Engineer: The target is a bacterial toxin of the BrnT family: MKLVWDTQKRNKNLQKHGLAFEDADQVFMRPTLEFLDDRFEYGEDRWIAIGMLGVQCVALVYTEQGEALRVISMRKATKEEQNAYEKAVLF

The starting minibinder is: QSPKEIVREFIARLRGASSLEELLEAIEAHSDKIEDVEVQLSGDTAVVVFRVRNSPRWYLYELELR

Backbone model:
Amino acid sequence: MKLVWDTQKRNKNLQKHGLAFEDADQVFMRPTLEFLDDRFEYGEDRWIAIGMLGVQCVALVYTEQGEALRVISMRKATKEEQNAYEKAVLF
Amino acid sequence: QSPKEIVREFIARLRGASSLEELLEAIEAHSDKIEDVEVQLSGDTAVVVFRVRNSPRWYLYELELR
Repeated sequence: MKLVWDTQKRNKNLQKHGLAFEDADQVFMRPTLEFLDDRFEYGEDRWIAIGMLGVQCVALVYTEQGEALRVISMRKATKEEQNAYEKAVLF
Repeated sequence: QSPKEIVREFIARLRGASSLEELLEAIEAHSDKIEDVEVQLSGDTAVVVFRVRNSPRWYLYELELR
């Protein structure tokens, strides 16, 4: 899986959330629950993938650009997101 | 056809639905590519959870039936 990102956004996300974009491909190595974020009415589609990074449930925001994924943000999943993930994927 | 193209087509078909009957028609029309579909209704809100066949990636789409 090829990942791309903006270096300044990567550094800000690491400072704010403690999660490195370099680890995003590990999220897709396990089952994910994904939403299309269609709040952008023009331009590229955004996806939100709920998944696991080690023992942490995370929300990964990305777009597809060709065969690469452009990582936009990665944060801890909310309780609601984690509950939806567990219901759909684990049970 | 790629998995994401399948998902986008299915979501587009779901988005056009205005009743449970139309949702079920969309699900049946994609049954060769989509599996493990669950529909939850709450008032006019429908939540559809699904995956592309043989894929560990699940999708959730929420819509208002009109």

Analyst: All structures and binding effects discussed here are computed, not measured.

Engineer: The first trial changes the binder's R to I at position 57 and Y to Q at 59. What do the old residues touch?

Analyst: Loop residue R57 meets the target's F28, E34 and Y62, while strand residue Y59 rests on target E34 and W47. The pair is predicted to impair binding severely, and no reliable pose emerges. Losing the ring against W47 may matter, but the effects aren't separated.

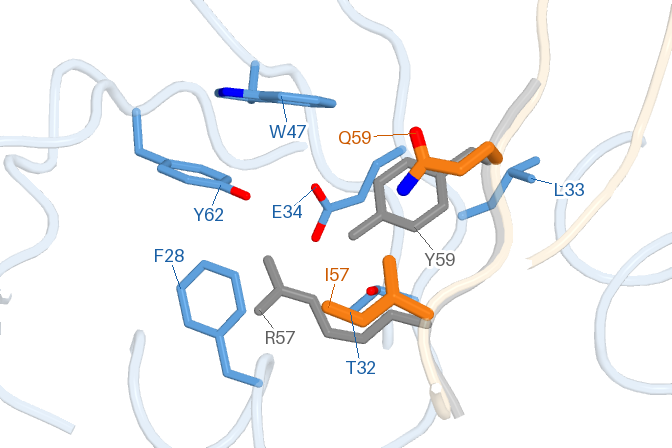
R to I at 57 and Y to Q at 59 near target F28, E34, W47 and Y62, with old side chains gray, new ones orange and target residues blue. Only one of the repeated predictions is pictured each time, with dashes for its possible hydrogen bonds; only those that persist from model to model count as bonds in the text.

Engineer: What about R to I at position 15 with Q to R at 40?

Analyst: On the first helix, R15 forms a salt bridge with target D38; on the first strand, Q40 grazes target K87. This scores below the starting design. I15 has no stable target contact, and R40 puts positive charge beside K87, which probably repels it.

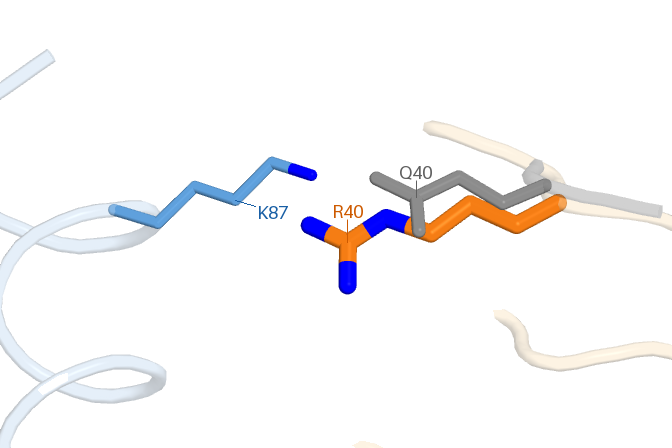
Q to R at 40 beside target K87.

Engineer: Next come R to T at position 8, P to D at 56, R to Q at 57 and Y to F at 59.

Analyst: Helix residue R8 bridges to target D45 and E64, P56 bonds to target T32's backbone, and R57 and Y59 both meet target E34. The modelled interface deteriorates. D56 keeps the backbone bond and F59 the packing, so the salt bridges lost at 8 and 57 are plausible, unconfirmed causes.

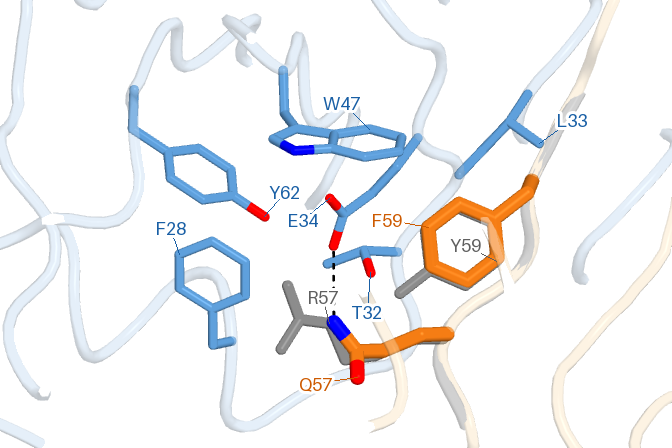
R to Q at 57 and Y to F at 59 near target E34 and W47.

Engineer: And Y to W at position 59 alone?

Analyst: Y59 lies against target E34 and W47. The prediction is essentially unchanged, so the working design keeps Y59. Tryptophan covers the same residues, suggesting a larger ring fits, though binder K4 loses its bridge to E34 and binder V7 leaves W47.

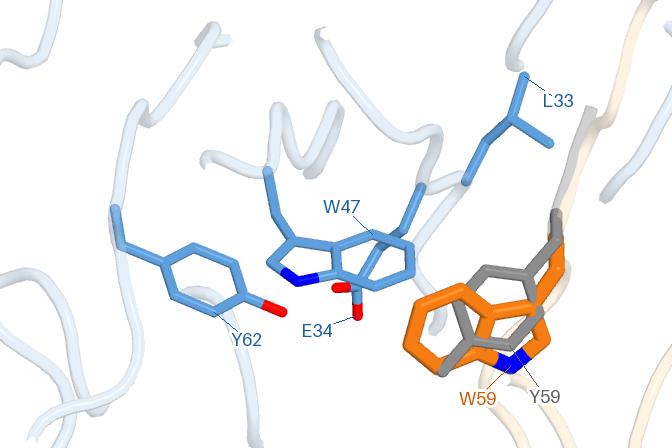
Y to W at 59 near target E34 and W47.

Engineer: How does Q to D at position 40 fare?

Analyst: Q40 only brushes target K87. The mutation is predicted to improve binding and enters the working design. D40 forms a salt bridge with K87, so complementary charge is the likely reason, consistent with the setback in the trial containing R40.

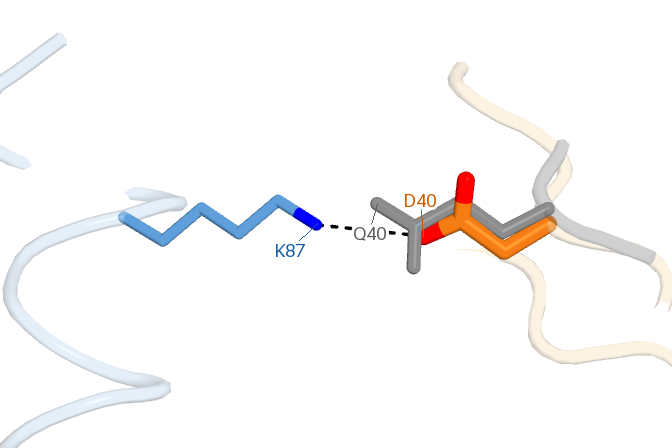
Q to D at 40 beside target K87.

Engineer: Now R to Q at position 8 with Y to G at 59?

Analyst: R8 pairs with target D45 and E64, and Y59 covers target E34 and W47. This comes out far behind in the prediction, without a dependable pose. Glutamine lacks the charge, while glycine removes the ring and tends to destabilize strands; either could contribute.

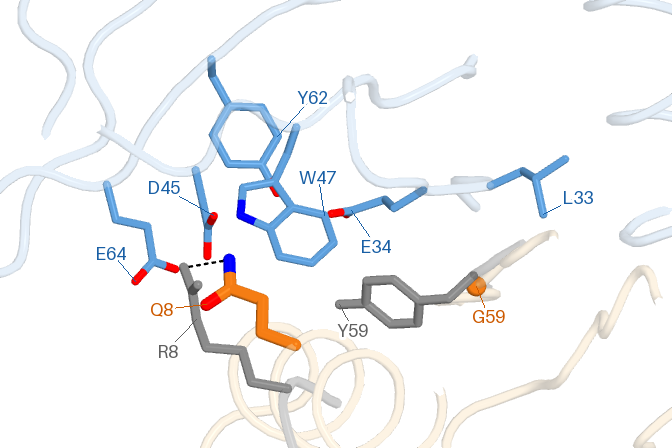
R to Q at 8 and Y to G at 59 near target E34, D45, W47 and E64.

Engineer: Suppose R to Q at position 8 comes with V to A at 7 instead.

Analyst: V7 touches target W47, beside R8's bridges to target D45 and E64. Predicted binding weakens sharply. Q8 reaches W47 but forms no salt bridge, and A7 loses contact. Binder I11 and R15 also leave target L36 and D38, suggesting the helix sits less snugly.

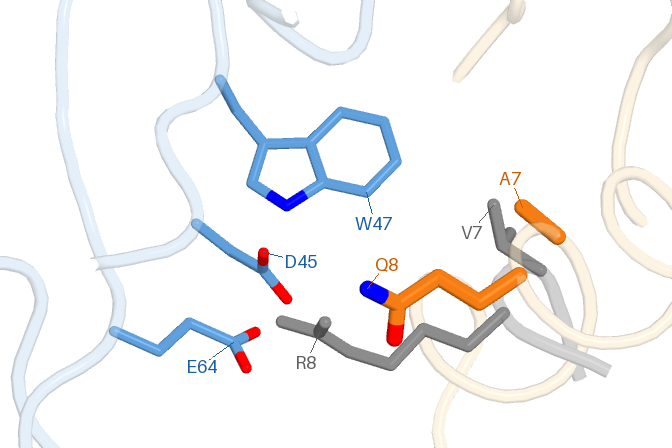
R to Q at 8 and V to A at 7 near target D45, W47 and E64.

Engineer: What happens with R to Y at position 15 and L to V at 60?

Analyst: R15 pairs with target D38. L60, on the third strand, touches target F35 and bonds to target E34's backbone. The result scores far below the working design. V60 keeps those contacts and touches target L33, but Y15 is disengaged and binder I11 leaves target L36. The helix losses may be responsible, though valine isn't cleared.

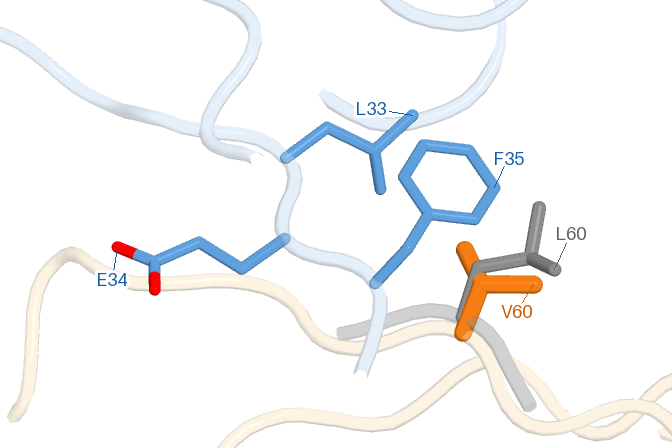
L to V at 60 near target L33, E34 and F35.

Engineer: Take V to P at position 7, I to A at 11, E to P at 38 and L to Y at 60.

Analyst: V7, I11 and L60 lean on target W47, L36 and F35 respectively; E38 has no lasting target contact. The modelled interface deteriorates badly. Y60 still meets F35, but P7 and A11 lose their partners, and binder K4 and R15 lose bridges to target E64 and D38. The prolines may distort the helix and first strand.

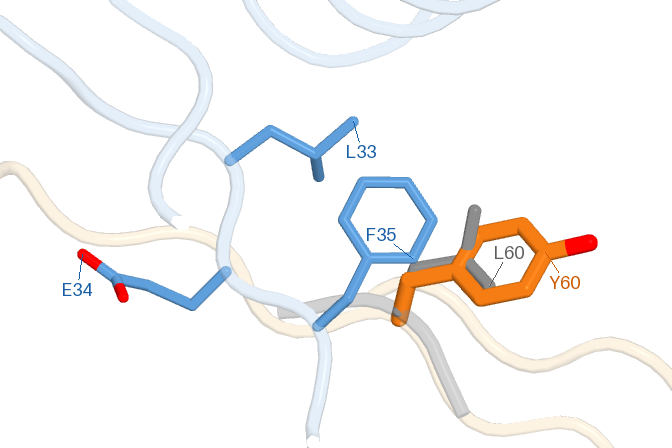
L to Y at 60 near target L33, E34 and F35.

Engineer: And E to S at position 38 with R to A at 57?

Analyst: E38 has no target partner, whereas R57 packs against target F28, bridges to E34 and hydrogen-bonds to Y62. The pair comes out ahead in the prediction, and both are kept. S38 remains disengaged, A57 only skims target T32 and E34, and binder K4 gains packing on Y62 but loses its bridge to target E64. The contacts don't explain the gain, but R57 is evidently dispensable here.

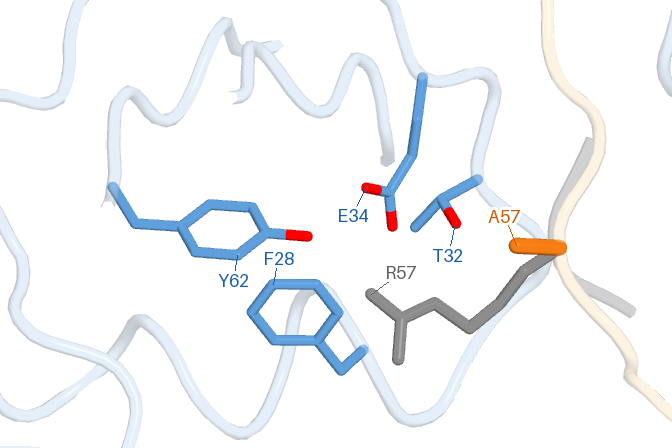
R to A at 57 near target F28, T32, E34 and Y62.

Engineer: What does Y to W at position 59 do in this background?

Analyst: Y59 still sits on target E34 and W47. This time the mutation is predicted to weaken binding. W59 keeps both contacts, while binder K4 loses its E34 bridge and binder I11 leaves target L36. That bridge also vanished in the neutral trial, so the ring's effect seems to depend on its surroundings.

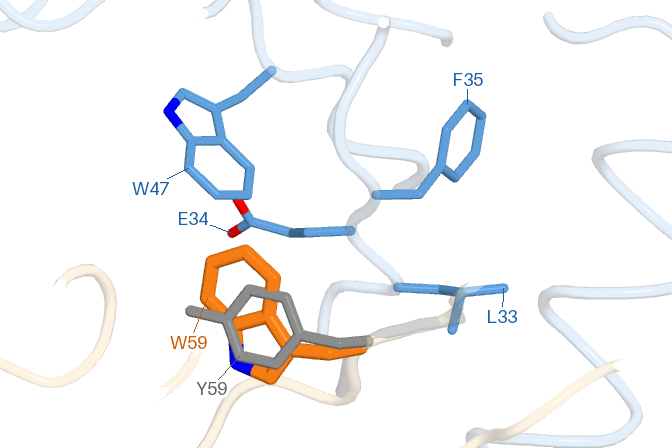
Y to W at 59 near target L33, E34, F35 and W47.

Engineer: How about L to K at position 60?

Analyst: L60 nestles against target L33 and F35. Lysine scores far below it. The backbone bond to target E34 and the F35 contact survive, but L33 packing goes. A charged group is probably costly on this hydrophobic patch.

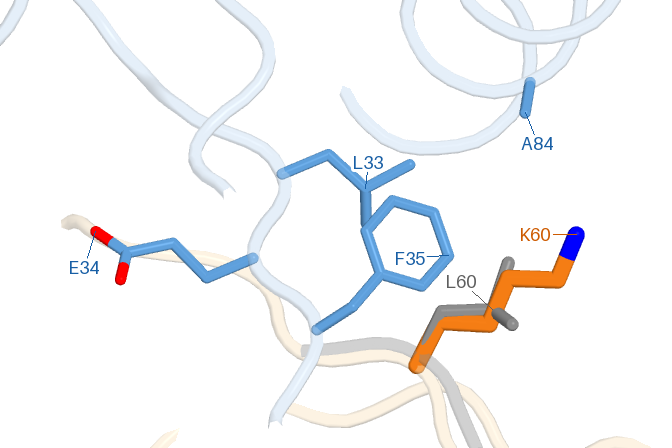
L to K at 60 near target L33, E34 and F35.

Engineer: And K to E at position 4?

Analyst: K4, early in the first helix, bridges to target E34, hydrogen-bonds to Y62 and touches W47 and E64. The reversal is predicted to impair binding greatly. E4 keeps the hydrogen bond and much of the packing but sits near the acidic E34 and E64, pointing to repulsion.

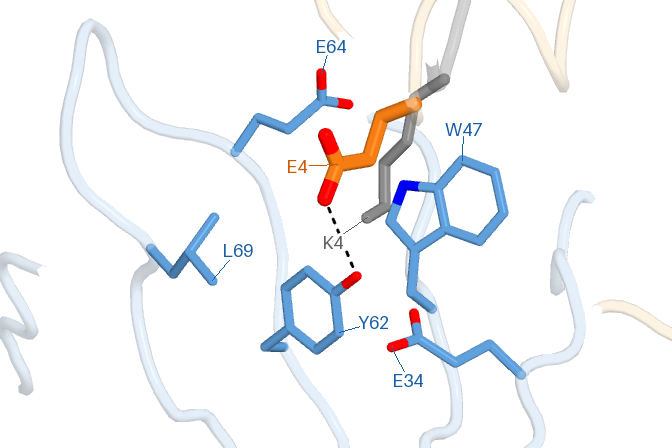
K to E at 4 near target E34, W47, Y62 and E64.

Engineer: What follows from D to W at position 40?

Analyst: D40 pairs with target K87. The modelled interface deteriorates markedly. W40 lies against K87 without a salt bridge, so bulk apparently cannot replace negative charge.

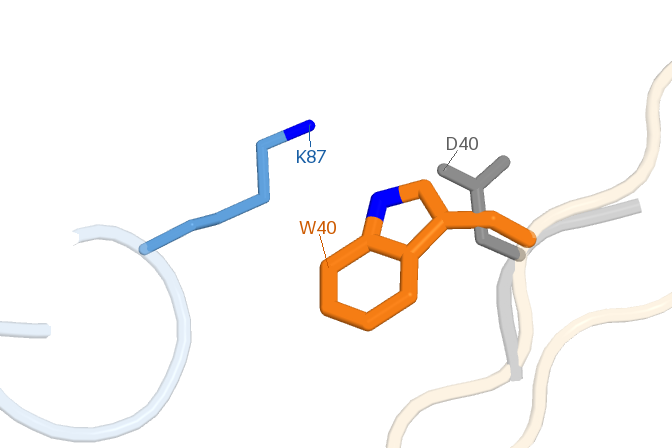
D to W at 40 beside target K87.

Engineer: Consider I to V at position 11, D to F at 40, V to E at 49 and L to M at 60.

Analyst: I11 touches target L36, D40 bridges to target K87, second-strand V49 grazes target A88, and L60 covers target L33 and F35. The combination falls far behind in the prediction, with no trustworthy placement. Losing D40 is a reasonable suspect given the previous trial, though no mutation is isolated.

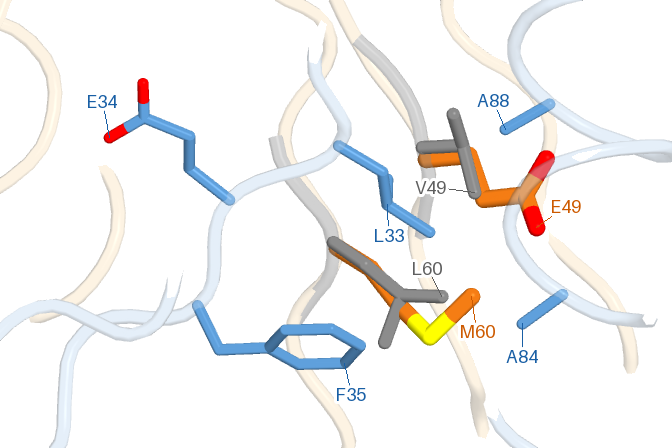
L to M at 60 and V to E at 49 near target L33, F35 and A88.

Engineer: Then R to K at position 8 with L to M at 60?

Analyst: R8 bridges to target D45 and E64, and L60 rests on target L33 and F35. Together these are predicted to strengthen binding, and both join the working design. K8 keeps the D45 bridge and packs against D45 and target W47; M60 retains L33 and the backbone bond to target E34. Binder I11 loses its contact. Preserving charge and hydrophobicity while adjusting shape may help, but neither mutation earns the credit alone.

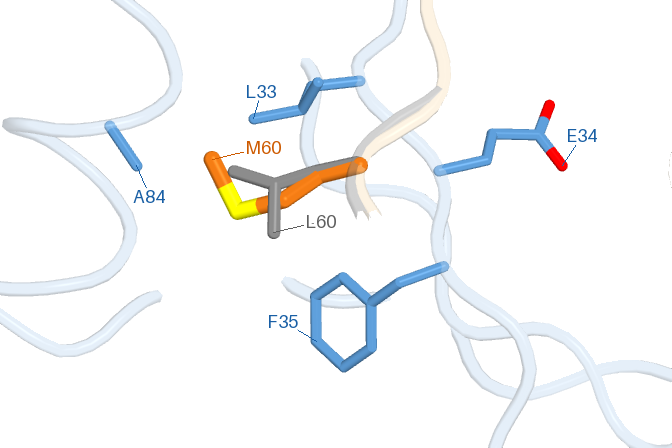
L to M at 60 near target L33, E34 and F35.

Engineer: Next are Q to M at position 1, K to R at 4, I to N at 11 and Y to W at 59.

Analyst: Q1 and I11 have no stable target contact now. K4 meets target E34, W47, Y62 and E64, and Y59 meets E34 and W47. This set scores above the working design and is carried forward whole. R4 bridges to E64 instead of E34 and also reaches target L69. W59 keeps the packing, while M1 and N11 stay disengaged. Arginine's longer reach could explain the gain, but it isn't tested alone.

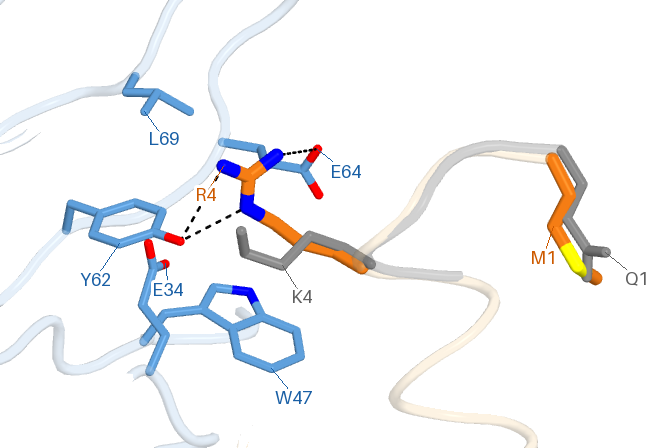
K to R at 4 and Q to M at 1, with target E34, W47, Y62, E64 and L69.

Engineer: What about L to I at position 23 and F to W at 50?

Analyst: Neither L23, on the second helix, nor F50, on the second strand, engages the target. The prediction comes out about level, so neither mutation is kept. The replacements make no stable contact either, which probably explains it.

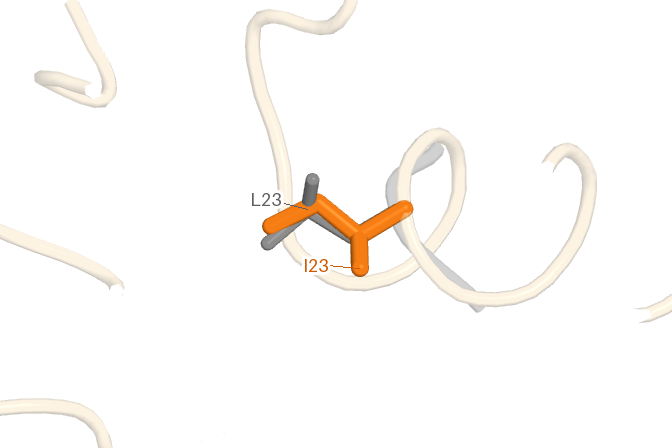
L to I at 23, with no target residue close enough to draw.

Engineer: And K to I at position 8 with W to N at 59?

Analyst: K8 bridges to target D45 and, like W59, lies against target W47. Predicted binding weakens drastically. I8 still touches W47 but cannot pair with D45, and N59 merely skims target L33 and E34. The lost charge and lost ring may both contribute.

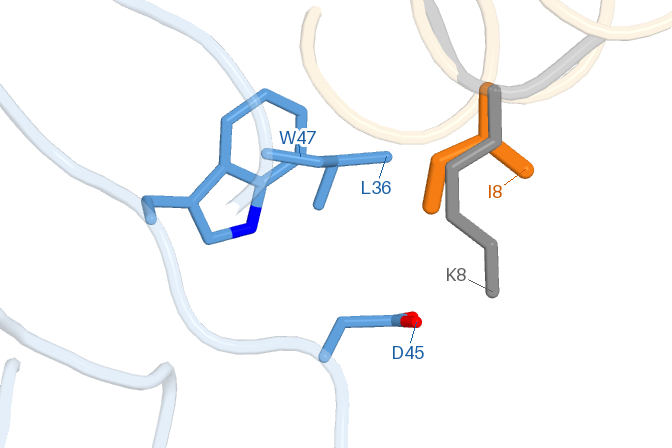
K to I at 8 near target L36, D45 and W47.

Engineer: Which design is best overall?

Analyst: The working design, carrying M1, R4, K8, N11, S38, D40, A57, W59 and M60. It scores far above the start, with a confidently predicted interface: MSPREIVKEFNARLRGASSLEELLEAIEAHSDKIEDVSVDLSGDTAVVVFRVRNSPAWWMYELELR

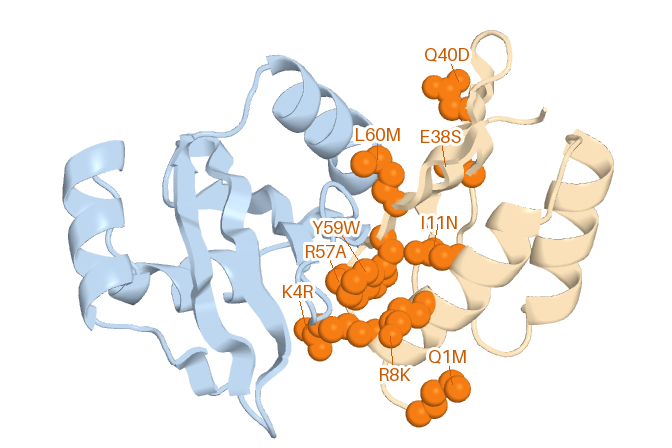
The final complex, with the target pale blue, the binder pale orange and side chains that differ from the start as orange spheres.

Engineer: So what does this target want from a binder?

Analyst: The predictions favor a binder strand paired with the target's own, through backbone bonds from W58 and M60 to the target's T32 to E34 stretch. Along it, they favor an aromatic ring at 59 against target W47, and leucine or methionine at 60 against target L33 and F35. Binder W58 packs against target L33 and V89, but is never varied.

On the first helix, they favor positive side chains at 4 and 8, facing the target's acidic E34, D45 and E64, with hydrophobic V7 against target W47. At 40, they favor a negative charge opposite target K87. Binder R57 can be given up despite its contacts.

They disfavor an acid at 4, lysine at 60 and bulk in place of D40. On the less direct evidence of combined mutations, they also disfavor a neutral residue at 8, a nonaromatic one at 59, losing R15, and prolines within the helix or strand.